# Shaping a minibinder against ComFB

A methionine at the start of a helix stands out on the competence protein ComFB from Anaerovibrio, where both helices of a 74-residue minibinder gather around it. Nonpolar patches lie to either side, edged by charged residues.

Target sequence: MVDIMAGKLTSDMLKDLTVTNVMEMVVDEQFPIVMQKFPGACCCTQCLSDIKALALNNLKPHYVSSDRGNLFERINTSDMMVKVDVLRAMTEAAEKVTRNPRHE

Starting binder: SDINAILIELAIEQFTEWMRDIIKEIIELEEALDDGGDDDDDDARYLRAIIKKLKRKRDRNSRDFHRFLRRLLS

In silico complex, binder last:
């Protein structure tokens, strides 16, 4: 534990922070549906992690730190164009990782 | 295979579910508003603003979905 100073920010205080990217939830919801369109895809942990990371890196994140902030961002992610953008980012990611898997 | 073809299939398969989800959210929030009491308190105004935004997204989603499909099929 790094004790930076009494009364100052410590690294342990950062561990308790609650910050959520709502787009990760949308990605997780759509993940199985997208992968059904790639039956030859490797589903090992590395390939799935690569697909998720690549998709999230090609999406604008929506971070929230409270229940009211979470609700507003969930409403924004109910937008059809947000849902379609997640499908696009995941489909592109699945195609790229399946074409060039790193687990080999 | 063509990524656009996969996107169209996925979007068509998911559209009804996405519309059900937003309608369910509107209903749940309207029930919460009715249970919450005074229409003029800060929580009621907050919920009404959220419901109004969701209804606008519900109405736009049908038009946006049709435009999305036309763009990819062209």

All structures and outcomes here come from computer predictions of the interface, not from measurements. Each design makes substitutions in the template, the best binder so far, and is compared with it.

## Along the target's Leu71 to Met80 stretch

Q: Binder Leu54, in the second helix, rests against target Ile75. What does p.Leu54Pro do?

A: Computed binding goes down. Pro54 makes no lasting contact, the binder settles differently, and its Trp18 leaves target Val84 and Leu87. Proline lacks a backbone NH and probably distorts the helix.

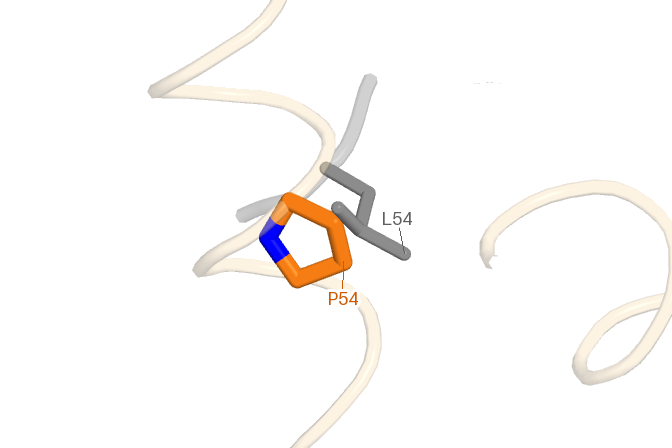
The p.Leu54Pro site, with the old binder overlaid on the new pose, old side chain gray and new orange; target residues, blue in these close-ups, are too distant to appear. Dashes in these pictures mark polar contacts in a single prediction; a bond that most other predictions lack is treated as absent in the text.

Q: Binder Leu29, in the first helix, has no regular partner on the target. What about p.Leu29Phe?

A: Computed binding holds level, and the template stays. The ring reaches target Leu71 and binder Glu25 hydrogen-bonds to Ser78, but these additions apparently count for little.

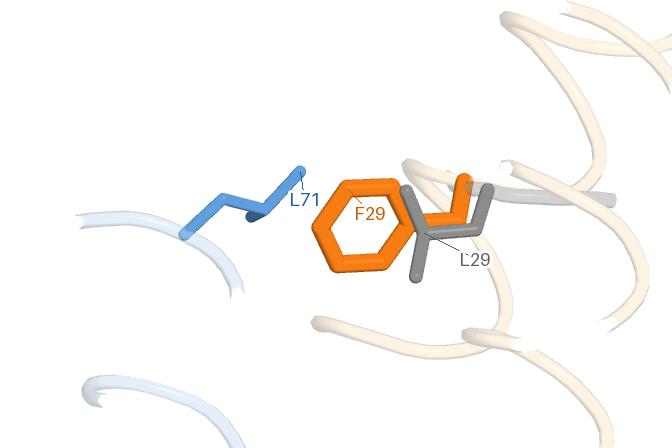
The p.Leu29Phe substitution beside target Leu71.

Q: Binder Asn61 touches target Met80 and hydrogen-bonds to its backbone. How does p.Asn61Tyr fare?

A: It is a poorer predicted binder. Tyrosine still touches Met80 and bonds to target Lys83, but the backbone bond disappears, as do binder Trp18's contacts with Val84 and Leu87. A compact amide seems to fit this spot better than a long ring.

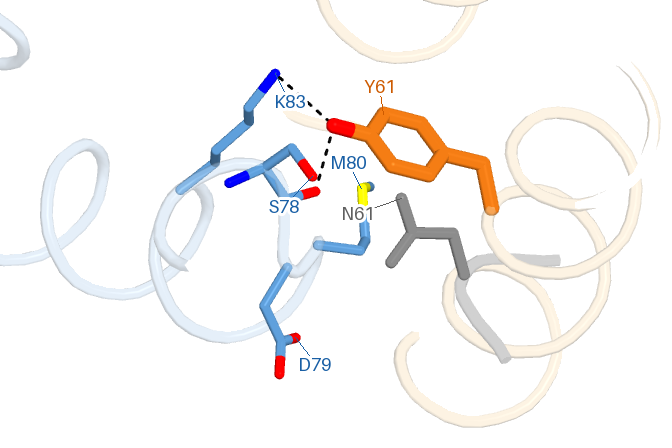
The p.Asn61Tyr substitution with target Ser78, Asp79, Met80 and Lys83.

Q: Binder Glu9 forms a salt bridge with target Lys37, Phe15 and Phe65 touch Met80, and Phe68 touches Val84. What follows from combining p.Glu9Pro, p.Phe15Leu, p.Phe65Leu and p.Phe68Leu?

A: The design is less likely to bind, by the model. Leu15 keeps Met80 and Leu68 meets Met80 and Met81, while Pro9 and Leu65 lose touch. The missing salt bridge, a proline in a helix and the smaller side chains could each contribute.

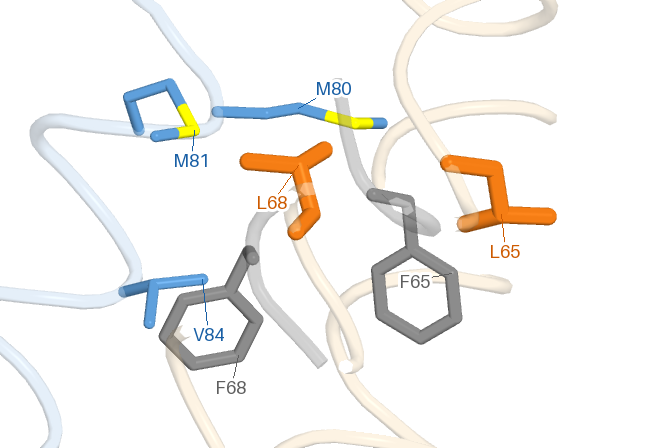
The p.Phe68Leu and p.Phe65Leu substitutions near target Met80, Met81 and Val84, with the old binder overlaid on the new pose.

Q: Binder Ile50 lies against target Leu71, Phe72 and Ile75. What happens with p.Ile50Ala?

A: Computed binding goes up, and this becomes the template. Alanine keeps Leu71 and Phe72, while binder Lys53 now lies along Ile75 and hydrogen-bonds to Asn76. The smaller, helix-friendly residue may let the neighbouring turn seat more closely.

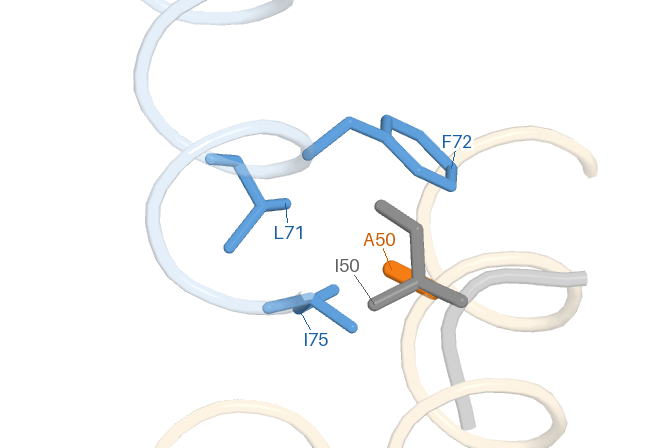
The p.Ile50Ala substitution facing target Leu71, Phe72 and Ile75.

## Charged edges and aromatic contacts

Q: Binder Glu13 makes a salt bridge to target Lys37. What comes of shortening it with p.Glu13Asp?

A: Predicted binding is essentially unchanged, so the template stays. Aspartate only grazes Lys37. The bridge may be dispensable because binder Glu9 also pairs with that lysine.

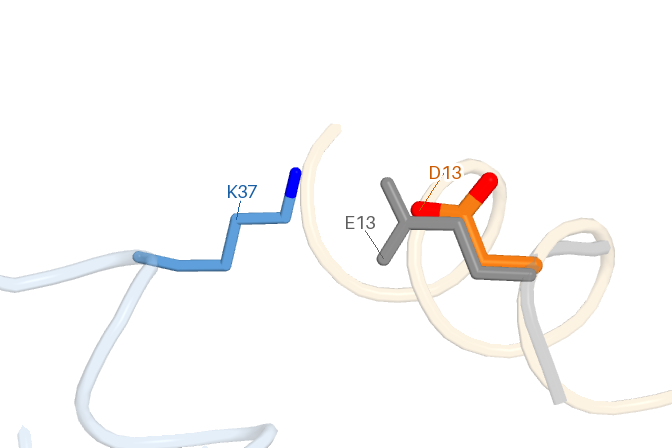
The p.Glu13Asp substitution near target Lys37.

Q: Binder Asp64 touches target Met80 and sits near the like charge of Asp79. What does p.Asp64Asn bring?

A: The result is a better predicted binder and is carried forward. Asn64 brushes Met80 and Met81, and binder Phe68 gains contact with Met80. A neutral amide of similar size probably relieves the repulsion from Asp79.

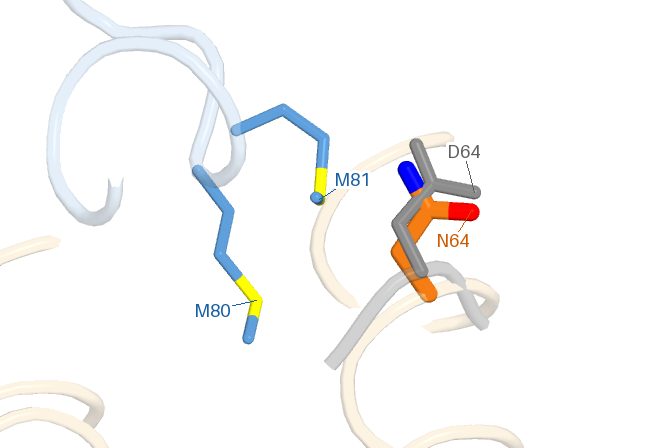
The p.Asp64Asn substitution beside target Met80 and Met81.

Q: Binder Glu13 pairs with target Lys37, and Trp18 spans Met80, Lys83, Val84 and Leu87. Binder Ala50 meets Leu71 and Phe72, while Lys53 touches Phe72 and Ile75 and bonds to Asn76. How do p.Glu13Asp, p.Trp18Ile, p.Ala50Ile and p.Lys53Thr perform together?

A: Computed binding drops. Ile18 retains only Lys83, and the other new residues have no stable contact. Since p.Glu13Asp is neutral alone, the cost likely lies among the rest, which give up the broad indole ring and the contacts around Phe72.

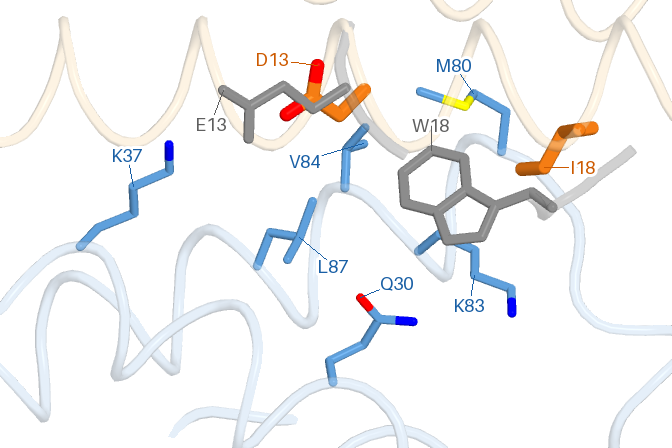
The p.Trp18Ile and p.Glu13Asp substitutions with target Lys37, Met80, Lys83, Val84 and Leu87.

Q: Binder Tyr46 covers target Arg68, Leu71 and Phe72 and hydrogen-bonds to the Arg68 backbone. What is the effect of p.Tyr46Gln?

A: By the model, binding is less likely. Glutamine only skims Arg68, and binder Lys53 loses Phe72. A flexible amide apparently cannot replace a ring's flat surface on this patch.

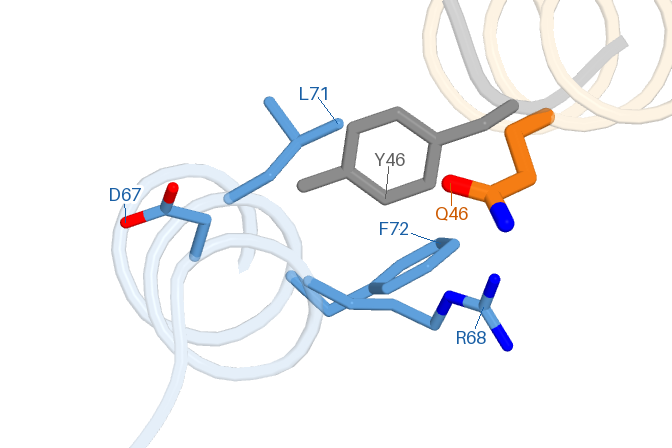
The p.Tyr46Gln substitution near target Arg68, Leu71 and Phe72.

Q: Binder Arg58 makes no consistent contact with the target. Does p.Arg58Lys matter?

A: Computed binding stays about the same, and the substitution is not kept. Lysine also stays clear of the target and preserves the charge, so there is presumably little to gain or lose.

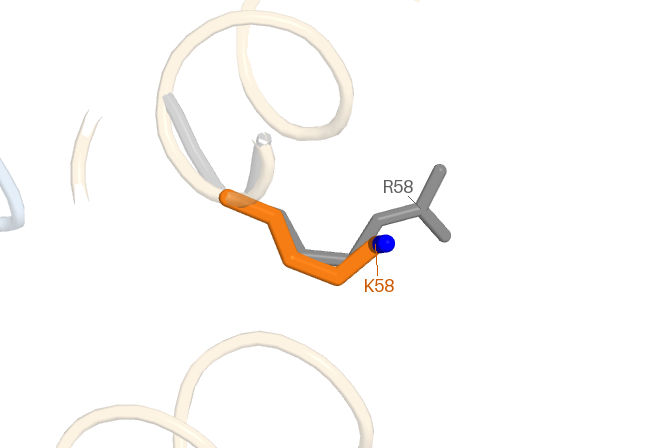
The p.Arg58Lys substitution, with no target residue near enough to show.

Q: Binder Glu25 forms a salt bridge with target Arg74 in this template. What about p.Glu25Met?

A: Predicted binding is much as before, and Glu25 stays. Methionine lightly touches target Ser78, and binder Ala50 loses Leu71. The salt bridge seems to contribute little, as is common for exposed ion pairs.

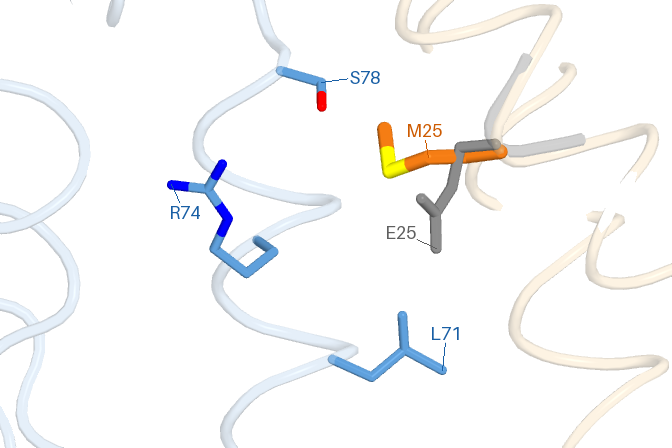
The p.Glu25Met substitution with target Leu71, Arg74 and Ser78.

## Around Met80 and across the adjoining helices

Q: Binder Asn61 now hydrogen-bonds to the backbone of target Ser78 and Met80, and touches Asp79 and Met80. What does p.Asn61Val do?

A: Computed binding falls sharply. Valine keeps Met80 contact, but the binder repositions, and its Met80-side neighbour Trp18 loses Val84, as does Leu7. Neither valine nor tyrosine reproduces the backbone bonding, which suggests that asparagine's amide holds the binder in register.

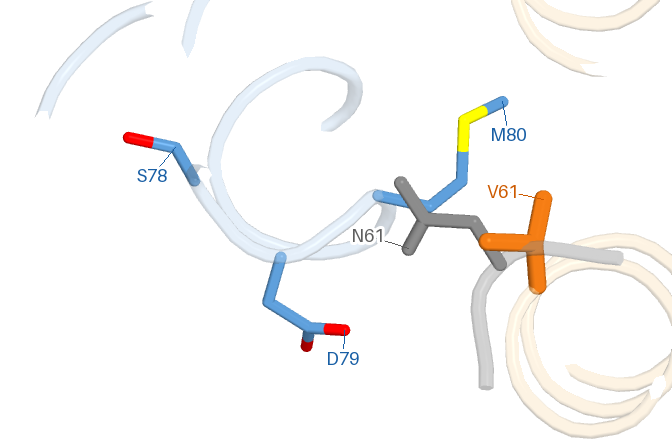
The p.Asn61Val substitution beside target Ser78, Asp79 and Met80.

Q: Binder Leu10 nestles among target Ile33, Val34, Lys37 and Leu87, and Phe15 touches Met80. Binder Glu25 and Lys57 pair with Arg74 and Asp79, respectively. How does a design with p.Leu10Trp, p.Phe15Trp, p.Glu25Asp and p.Lys57Leu compare?

A: It is a far poorer predicted binder. Trp10 meets Lys37, Leu87 and Thr91 but misses Ile33 and Val34. Trp15 keeps Met80, Leu57 touches Ile75 and Asp79, and both salt bridges vanish. Tryptophan may be too bulky at position 10, though no substitution is isolated here.

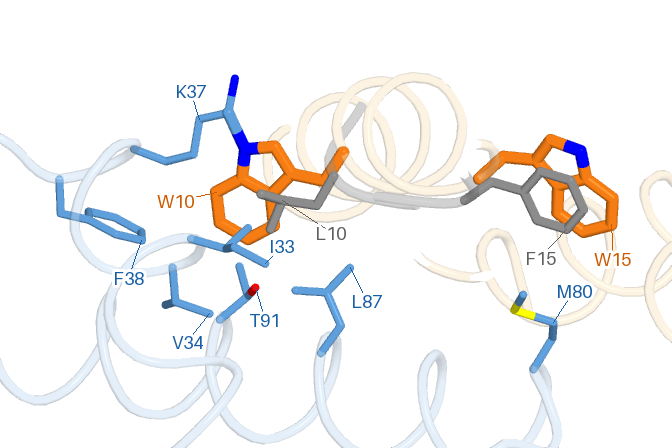
The p.Leu10Trp and p.Phe15Trp substitutions with target Ile33, Val34, Lys37, Met80, Leu87 and Thr91.

Q: Binder Leu10 occupies that same niche, Gln14 touches target Ile33, Lys53 engages Phe72, Ile75 and Asn76, and Phe68 touches Met80. What results from p.Leu10Val, p.Gln14Met, p.Lys53Arg and p.Phe68Leu?

A: This design is much less likely to bind, by the model. No reliable placement on the target emerges, so contacts cannot explain the result. Several modest changes across the interface may add up.

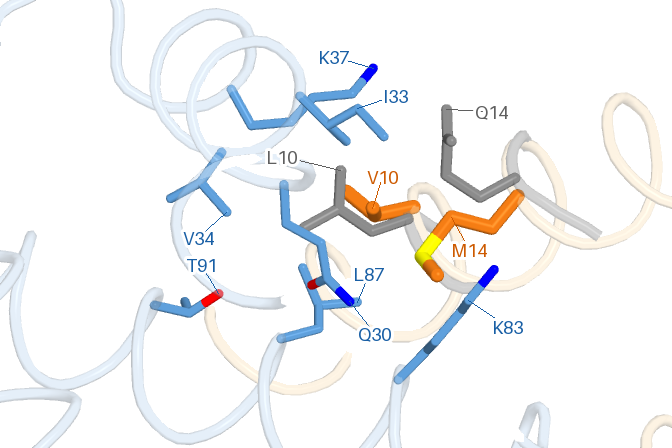
The p.Leu10Val and p.Gln14Met substitutions near target Gln30, Ile33, Val34, Lys37 and Leu87.

Q: Binder Ile3 touches target Thr91, Glu92 and Glu95, and Leu7 touches Val84, Leu87 and Arg88. Binder Leu29 grazes Leu71, and Lys57 pairs with Asp79. What do p.Ile3Leu, p.Leu7Met, p.Leu29Phe and p.Lys57Phe do together?

A: Computed binding rises, and all four enter the template. Leu3 keeps Glu92 and Glu95, Met7 keeps leucine's partners, and Phe29 rests against Leu71. Phe57 trades the salt bridge for contact with Ile75, Asn76, Ser78 and Asp79. That broader coverage is a plausible cause, but the credit belongs to the group.

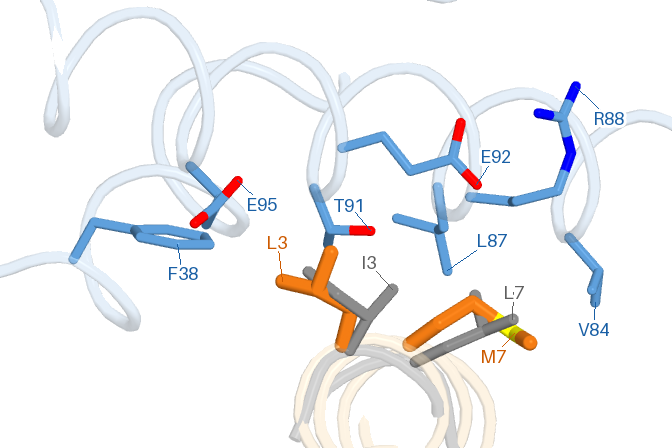
The p.Leu7Met and p.Ile3Leu substitutions along target Val84, Leu87, Arg88, Thr91, Glu92 and Glu95.

## The surface around Ile75

Q: Binder Glu9 pairs with target Lys37, Glu25 grazes Ser78, Leu54 touches Ile75 and Phe65 touches Met80. What is the outcome of p.Glu9Ile, p.Glu25Ser, p.Leu54Phe and p.Phe65His?

A: Computed binding goes down steeply. Phe54 reaches Ile75 and Ser78, but Ile9 only brushes Lys37, and Ser25 and His65 have no lasting partners. Losing the Glu9 bridge and the Phe65 contact, as in the earlier design with p.Glu9Pro, may be responsible, although their shares are unknown.

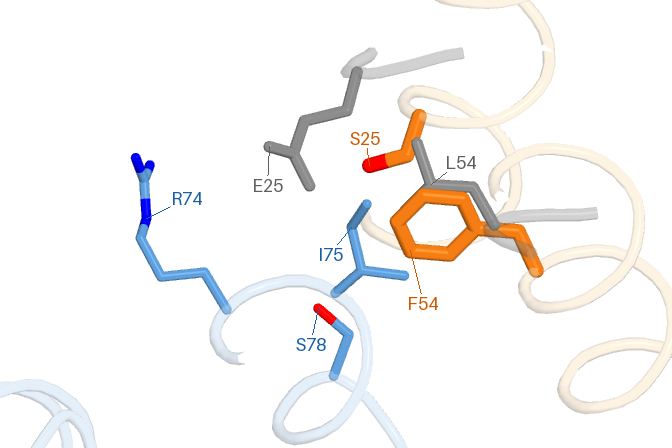
The p.Leu54Phe and p.Glu25Ser substitutions near target Arg74, Ile75 and Ser78.

Q: Binder Lys53 lies along target Phe72 and Ile75 and hydrogen-bonds to Asn76. How does p.Lys53Tyr fare?

A: It makes a much poorer predicted binder. Tyrosine holds none of these contacts, and farther away binder Met7 and Trp18 lose Val84. A rigid ring probably cannot follow the path of lysine's slender chain.

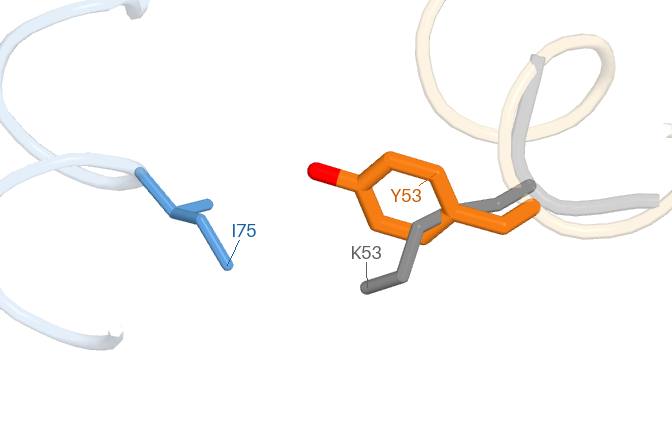
The p.Lys53Tyr substitution near target Ile75, with the old binder overlaid on the new pose.

Q: With binder Lys53 again against target Phe72, Ile75 and Asn76, what does p.Lys53Glu do?

A: Binding becomes far less likely, by the model. Glutamate forms no stable contact, and binder Tyr46 loses Arg68 and Phe72. Since neutral tyrosine also fares badly, charge reversal is unlikely to be the whole story. The site seems to suit a long, flexible chain ending in a hydrogen-bond donor.

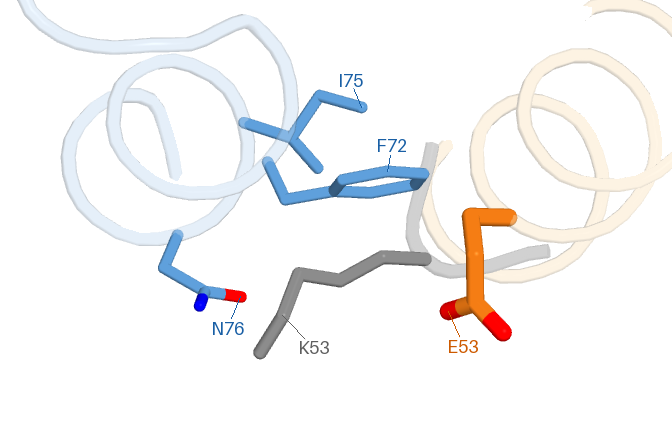
The p.Lys53Glu substitution with target Phe72, Ile75 and Asn76.

## What ComFB asks of a binder

The best design overall carries p.Ile3Leu, p.Leu7Met, p.Leu29Phe, p.Ile50Ala, p.Lys57Phe and p.Asp64Asn. It is a far better predicted binder than the starting design, and its interface is modelled with confidence.

Final binder: SDLNAIMIELAIEQFTEWMRDIIKEIIEFEEALDDGGDDDDDDARYLRAAIKKLKRFRDRNSRNFHRFLRRLLS

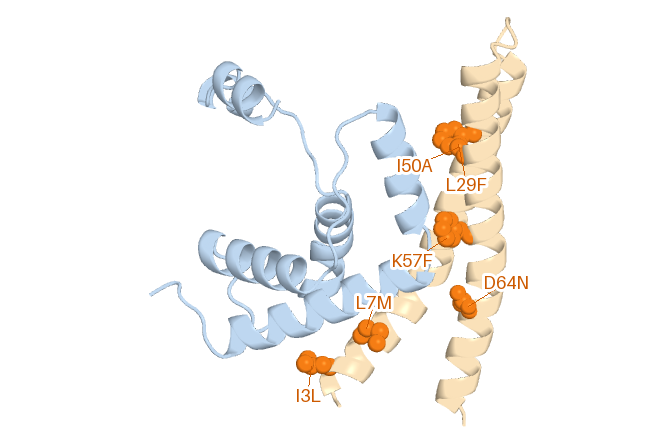
The whole final complex, with the target pale blue, the binder pale orange and side chains that differ from the start as orange spheres.

The predictions most clearly favor asparagine at binder position 61, bonding to the target's Ser78 and Met80 backbone, and lysine at 53, reaching past Phe72 and Ile75 to Asn76. They also favor tyrosine at 46 over Arg68 and Phe72, a small alanine at 50, a helix-compatible leucine at 54 and a neutral amide at 64, near Asp79.

Combined substitutions give more tentative support to the binder's Leu10 beside target Ile33 and Val34, Trp18 across Met80 to Leu87, Glu9 against Lys37, Phe57 beside Ile75, and phenylalanines around Met80. Binder positions 13, 25, 29 and 58 tolerate the single substitutions tried.

The predictions argue against proline within the helices, an acid facing target Asp79, and replacements that surrender the hydrogen bonds of binder Asn61 or Lys53.